A helical minibinder against an M67 family metallopeptidase

The starting design was a 66-residue minibinder that laid two helices across a helix and neighbouring loops of its target, an M67 family metallopeptidase from a Chloroflexota bacterium. All structures and binding outcomes described here were computed, not measured.

Target sequence, possibly one domain of the protein: MTFTVPGPVMDEINGHGEKSYPEEGAGLILGLSEGEHREARQVLPMPNHFDSHKRGRRYRLDPQEILQAEERAEQLGLEVIGVFHSHPDHPSAPSQTDLDWAVPWYVYLITSIEKGAASETRAWRMLEDHSRMVEEILEIKDGDG

Starting design: QKSLRDIALEAYLEALISFRKLRREVRASGGSESSREEYKELRQLVLIYMLLYFEAIEEEEDREDR

Here is the predicted structure of the unmutated complex.
């Protein structure tokens, strides 16, 4: 699968991760999906509910907010096609918590924030049998192109 | 033997897939009254199963923290 992100959208993802540093930033990706290709159109940065009611969680989105995002996507003619979040001072690869919470279908963009600056983003997807996440092709579109 | 987490994940994914499929059909066709009712029911099921899945993950992580 190829996941395409316009430059301005990637800038928003990077910016949210940088503003959240040293905490994880997170949000949802709205876009289009067709066959083996997804294209991001916009993002919805969201509050990280880390301290809501379960200790030891670094990243959590509220199910009500996820469903509201699904409704907003419908109003825009889009879909929720993925999740983005940042790893402060850690690689752009899934943690054990990311593996535990991953839902097959969504593409997960993980952005490494190194000393407060966005460094690398990789795209990941959980297999249908929930056995492991695999890296997907991430393509950043030139905003001037 | 499936764990509670696996059962909840399967239910959530099935509900989500059905919800997205029905939403596309309603968009494409203008939707009948019965399709709109089914859409509302599936939306509620997705929420319920998402909550159950998240609870199951949290309970298993708490239990395995020995």

The binder's first helix ran from the target's His130 and Pro104 to an acidic patch around Glu70, Glu74 and Glu79. Its second helix set nonpolar side chains against the target's Pro63, Ile66, Leu67 and Trp101. Each mutant was made from, and compared with, the best design up to that point, called the reference.

The first mutant had histidine in place of Arg23, which had formed a salt bridge and a backbone hydrogen bond with the target's Glu70 and rested against Glu74. It ranked lower, and the starting design remained the reference. No reliable binding arrangement emerged. Shorter and mostly uncharged, histidine probably could not keep the salt bridge that this design used.

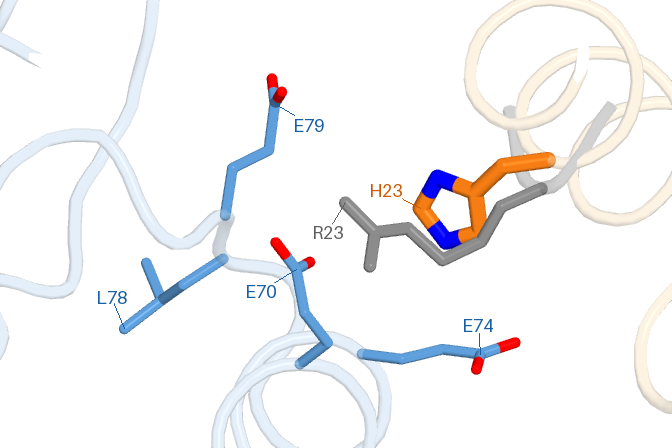
Histidine (orange) in place of Arg23 (gray), overlaid on the earlier pose near the target's Glu70 and Glu74 (blue). Here and below, any dashes link polar atoms that lie close in one sampled model; some don't hold up in repeat predictions, and the text doesn't count them.

Tryptophan was then tried in place of Phe19, whose ring lay against the target's Glu70. Predicted affinity rose, and this mutant became the reference. The larger ring covered the target's Leu67 and Glu71 as well, likely filling more of the space between the helices. Nearby, the binder's Arg23 and Arg27 gained salt bridges to Glu74, and its Tyr39 moved its hydrogen bond from Glu74 to Glu71.

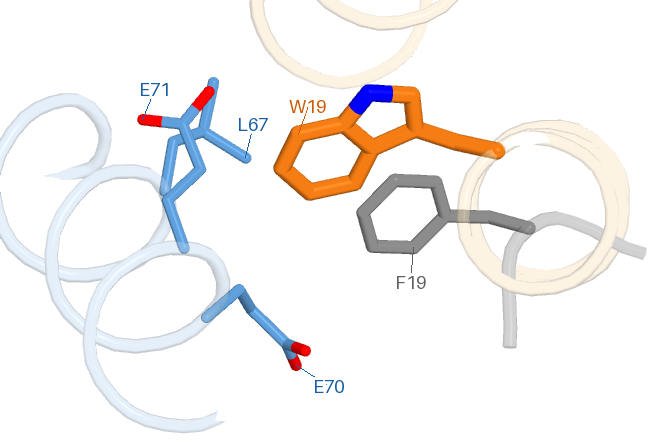
Tryptophan in place of Phe19, with the target's Leu67, Glu70 and Glu71.

Another mutant carried lysine in place of Arg43, which had touched the target's Leu67 and formed a salt bridge with Glu71. The substitution was predicted to impair binding and was dropped. Lysine only grazed Glu71, and the binder's two new salt bridges to Glu74 disappeared. Positive charge alone seemed insufficient here, perhaps because arginine's longer reach and flat end group mattered too.

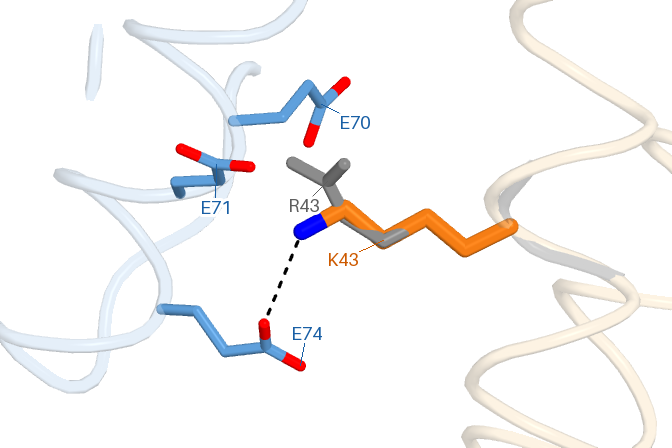
Lysine in place of Arg43, with the old binder overlaid on the new pose, by the target's Glu70, Glu71 and Glu74.

One mutant combined lysine in place of Leu16, valine in place of Arg20, lysine in place of Tyr39 and valine in place of Phe54. On the target, Leu16 had brushed Glu70, Arg20 had paired with Glu70 and touched Trp105, Tyr39 had hydrogen-bonded to Glu71, and Phe54 had lain against Pro63 and Trp101. The mutant was expected to be a weaker binder and was set aside. It could not be placed with confidence. Losing a salt bridge and an aromatic contact together may explain this, though no substitution was isolated.

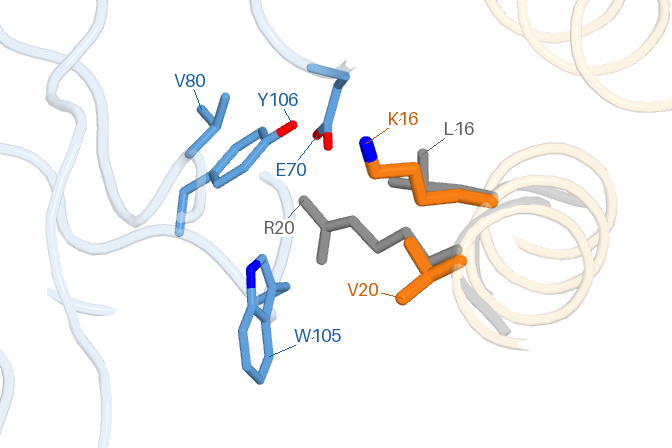
Valine in place of Arg20 and lysine in place of Leu16, overlaid on the earlier pose near the target's Glu70, Val80 and Trp105.

The next had isoleucine in place of Leu9, asparagine in place of Arg23, lysine in place of Met50 and leucine in place of Glu58. Leu9 had touched the target's His130, and Arg23 had bridged to Glu70 and Glu74. Met50 had covered the target's Pro63, Ile66 and Leu67, while Glu58 had paired with Arg60 and touched Trp101. Predicted affinity fell sharply, so the reference stood. No dependable pose was found. A charge on the nonpolar patch and the removal of salt bridges were both plausible causes.

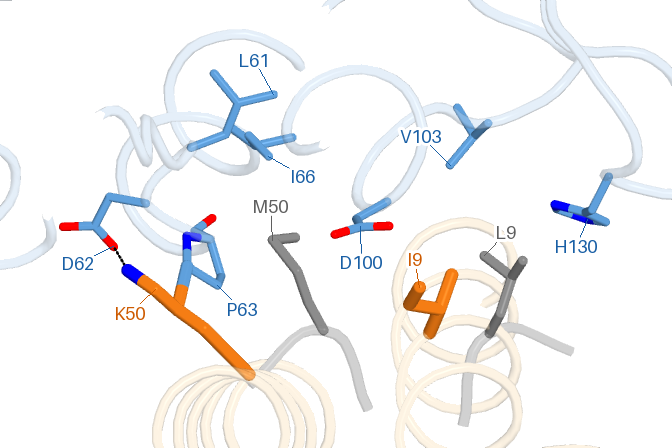
Lysine in place of Met50 and isoleucine in place of Leu9, with the target's Pro63, Ile66 and His130.

Glutamate in place of Leu9 was paired with valine in place of Ile57. The old residues had rested on the target's His130 and on its Asp100 and Trp101, respectively. The pair was predicted to stabilize the complex and was carried forward. Glu9 kept the contact with His130 and added a hydrogen bond to it, while Val57 retained both of isoleucine's partners. The new bond was an attractive explanation, but neighbouring contacts also shifted and neither substitution was tested alone.

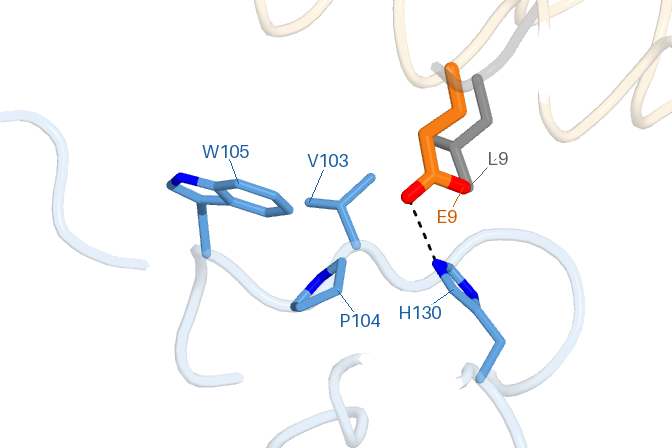
Glutamate in place of Leu9, with the target's Pro104, Trp105 and His130.

Glycine was put in place of Val46, which had sat on the target's Leu67. This mutant ranked far lower and was discarded. Its position on the target was uncertain. Glycine has no side chain to cover the leucine and favors helices poorly, so both packing and the binder's own shape may have suffered.

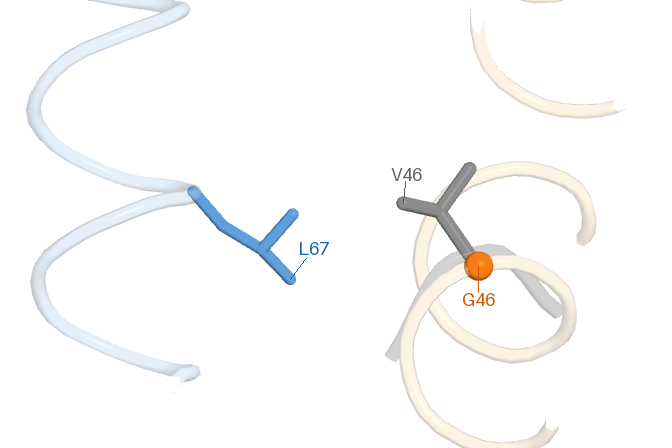
Glycine in place of Val46, overlaid on the earlier pose beside the target's Leu67.

With asparagine in place of Val57, which had contacted the target's Asp100 and Trp101, predicted affinity was about unchanged. The reference kept its valine. Asparagine still touched Trp101, though no longer Asp100, suggesting that this position tolerated a small polar side chain.

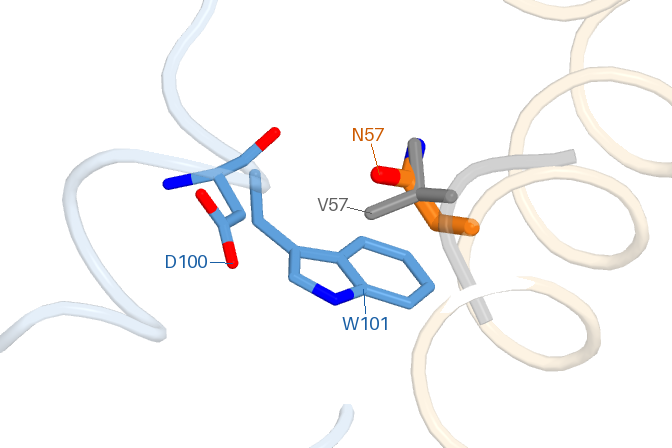
Asparagine in place of Val57, with the target's Asp100 and Trp101.

Alanine in place of Arg23 removed a side chain that had lain along the target's Glu70 and Glu74 and formed salt bridges with both. The mutant was expected to be a much weaker binder and was not kept. No convincing complex was predicted, which suggested that this particular reference leaned heavily on those charge pairs.

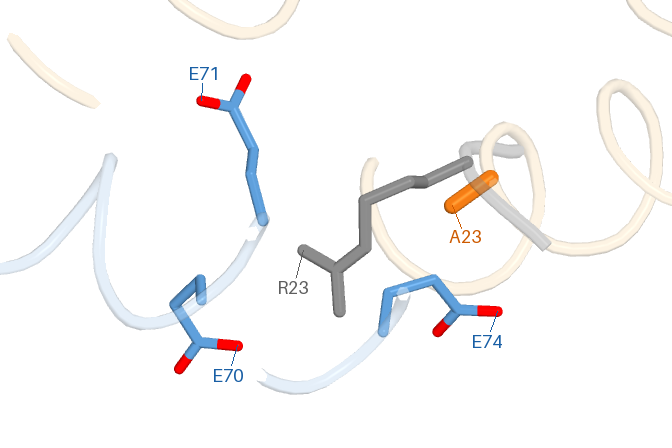
Alanine in place of Arg23, overlaid on the earlier pose by the target's Glu70, Glu71 and Glu74.

Methionine was tried in place of Glu64, whose negative charge had sat close to the target's Asp100. The substitution was predicted to improve binding and entered the reference. Methionine made no lasting contact with the target, so the benefit probably came from relieving repulsion between the two acids. The binder's Leu16 also settled against Glu70.

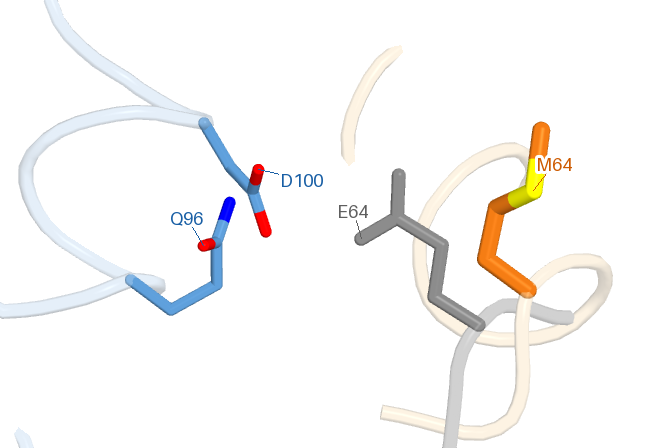
Methionine in place of Glu64, near the target's Gln96 and Asp100.

Threonine in place of Leu47 came together with lysine in place of Phe54. Leu47 had covered the target's Pro63, Gln64 and Leu67, and Phe54 its Pro63 and Trp101. The mutant ranked lower and was dropped. The binder sat differently, with Thr47 at the target's Trp105 and Tyr106, and Lys54 touching Trp101 and hydrogen-bonding to the backbone of Tyr59. Both had left Pro63, suggesting that nonpolar contacts there helped fix the original orientation.

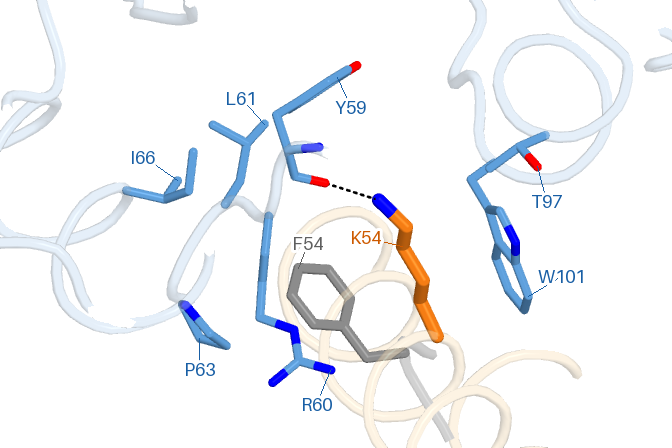
Lysine in place of Phe54, with the target's Tyr59, Pro63 and Trp101.

A further mutant had isoleucine in place of Leu13, lysine in place of both Arg20 and Leu47, and leucine in place of Phe54. Leu13 had touched the target's Trp105, Arg20 had paired with Glu70, and the other two had shared Pro63. The combination was predicted to destabilize the complex severely and was rejected. It gave no trustworthy pose. Lysine at position 47 was a chemically awkward partner for proline and leucine, but the blame could not be apportioned.

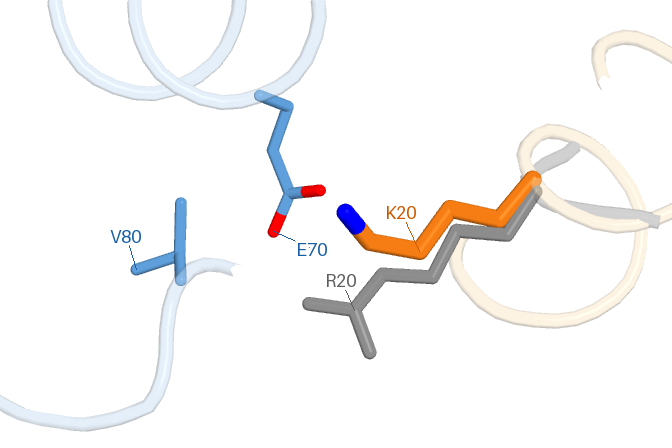
Lysine in place of Arg20, overlaid on the earlier pose near the target's Glu70 and Val80.

Tyrosine in place of Leu13, which had rested on the target's Trp105, was combined with arginine in place of Met64, which had no consistent partner. Predicted affinity rose, and both were kept. Tyr13 offered Trp105 an aromatic surface, and Arg64 formed a salt bridge with the target's Asp100. Position 64 had thus gone from repelling that acid to pairing with it, although the tyrosine may have shared in the gain.

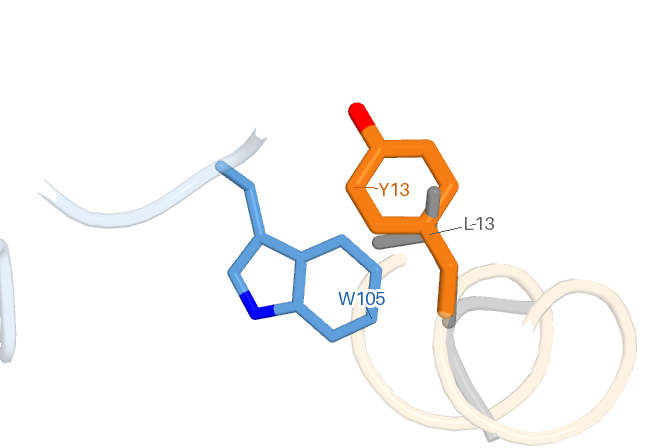
Tyrosine in place of Leu13, with the target's Trp105.

Phenylalanine was introduced in place of both Tyr39 and Glu61. Tyr39 had hydrogen-bonded to the target's Glu71. Glu61, although near the like-charged Asp100, had paired with the target's Arg58 and both touched and hydrogen-bonded to Trp101. The mutant was predicted to impair binding, leaving the reference unchanged. Phe39 found no stable partner, Phe61 only skimmed Thr97 and Asp100, and the binder's Tyr53 lost its bond to the Trp101 backbone. The lost polar contacts apparently outweighed any relief of repulsion.

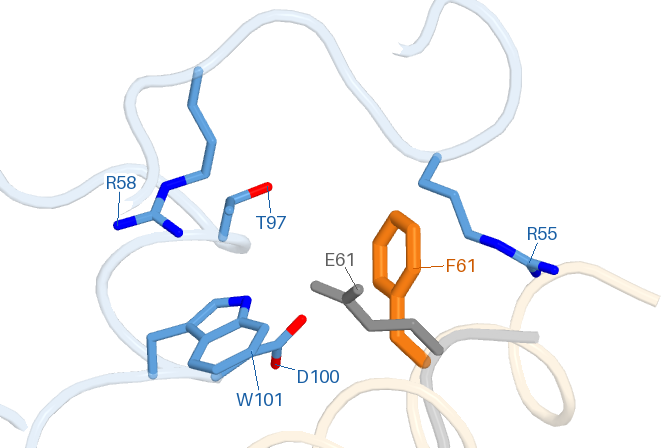
Phenylalanine in place of Glu61, with the target's Arg58, Thr97, Asp100 and Trp101.

Lysine was then placed at two positions, in place of Arg23, the partner of the target's Glu70 and Glu74, and of Phe54, which lay on Pro63 and Trp101. This mutant ranked far lower and was discarded. The binder shifted, with Lys23 pairing with the target's Glu128 and Lys54 again at Tyr59 and Trp101. Both mutants with Lys54 had changed pose, hinting that the phenylalanine served as an anchor.

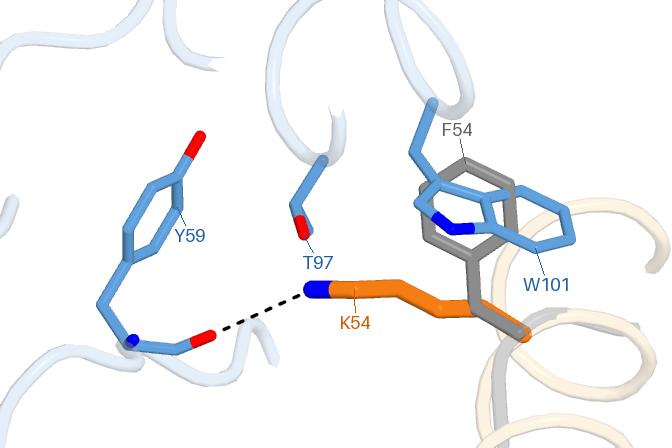
Lysine in place of Phe54, with the old binder overlaid on the new pose, by the target's Tyr59, Thr97 and Trp101.

Lysine in place of Arg5 was tested with tryptophan in place of Tyr12. Arg5 had hydrogen-bonded to the backbone of the target's Asp100, and Tyr12 had touched Trp105. The mutant was expected to be a stronger binder and became the reference. Lys5 preserved the hydrogen bond, Trp12 reached both Val103 and Trp105, and the binder's Arg20 gained a salt bridge to Glu79. Broader coverage of the loop may have helped, though the substitutions were not separated.

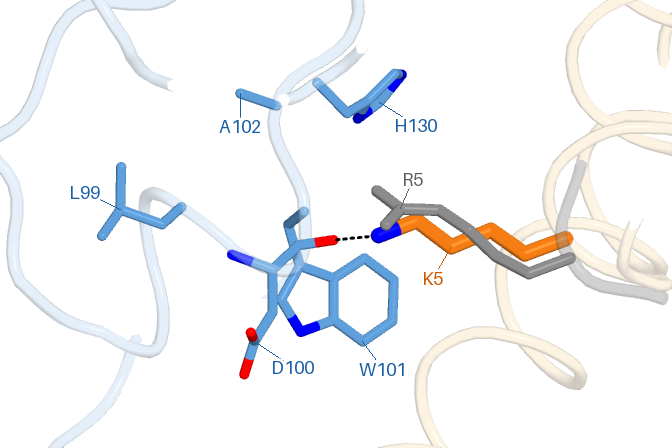
Lysine in place of Arg5, with the target's Asp100, Trp101 and His130.

Another combination put alanine in place of Arg23, serine in place of Tyr49, isoleucine in place of Met50 and glycine in place of Ala56. Arg23 had paired with the target's Glu70 and touched Glu74, and Met50 had covered Pro63, Ile66 and Leu67; the other two had no regular target contact. The set was predicted to improve binding and was adopted. Ala23 touched Glu74, Ile50 kept Pro63 and Ile66, and positions 49 and 56 stayed clear of the target. The binder's Trp12, Trp19 and Tyr53 gained contacts with Tyr106, Glu74 and Trp101, respectively, although Trp19 left Leu67. The contacts did not clearly explain why Ala23, so costly earlier, was now tolerated. Its effect seemed to depend on the surrounding sequence.

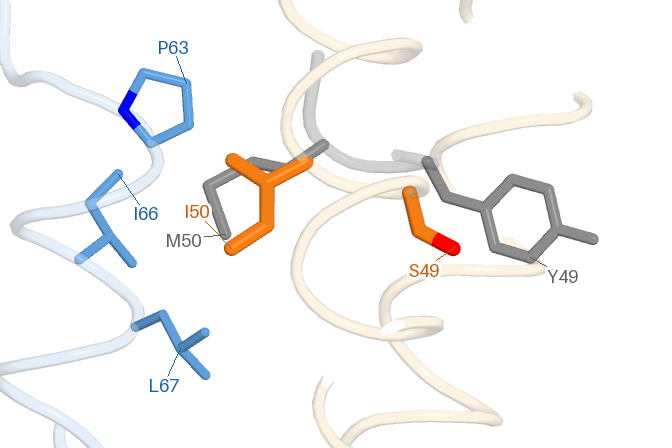
Isoleucine in place of Met50 and serine in place of Tyr49, with the target's Pro63, Ile66 and Leu67.

Isoleucine was tried in place of Arg43, which still touched the target's Leu67 and paired with Glu71. Predicted affinity fell steeply, and the arginine stayed. No credible pose was obtained. Taken with the lysine mutant, this suggested that the position needed both arginine's reach and its charge.

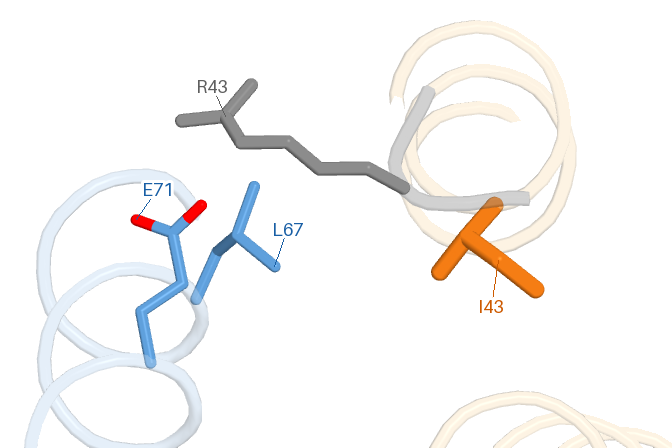
Isoleucine in place of Arg43, overlaid on the earlier pose by the target's Leu67 and Glu71.

The best design overall was the reference that introduced Ala23, Ser49, Ile50 and Gly56, and it also carried Lys5, Glu9, Trp12, Tyr13, Trp19, Val57 and Arg64. It ranked far higher than the start, with a confidently predicted interface.

Final design: QKSLKDIAEEAWYEALISWRKLAREVRASGGSESSREEYKELRQLVLISILLYFEGVEEEEDRRDR

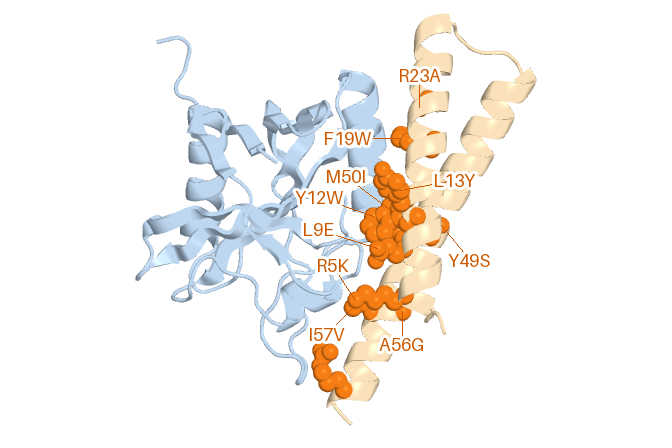
The final complex, with the target pale blue, the binder pale orange and side chains that differ from the start as orange spheres.

For this target, the predictions favored a nonpolar centre with well-placed charges around it. Binder positions 46, 47, 50 and 54 suited hydrophobic side chains, with phenylalanine at 54, against the target's Pro63, Ile66, Leu67 and Trp101. Tryptophan was favored at 19, along the target's acidic helix, and the best design had aromatics at 12 and 13 by Trp105. Arg43 opposite Glu71 was the best-supported charged contact. The best design also used Arg20 and Arg27 for the target's Glu70, Glu79 and Glu74, Glu9 for His130, and Arg64 for Asp100. The predictions argued against an acid at 64, glycine at 46, replacing Arg43, and combinations that put lysine into the nonpolar centre or removed polar contacts at 39 and 61. Arg23 could be given up only in the company of other changes.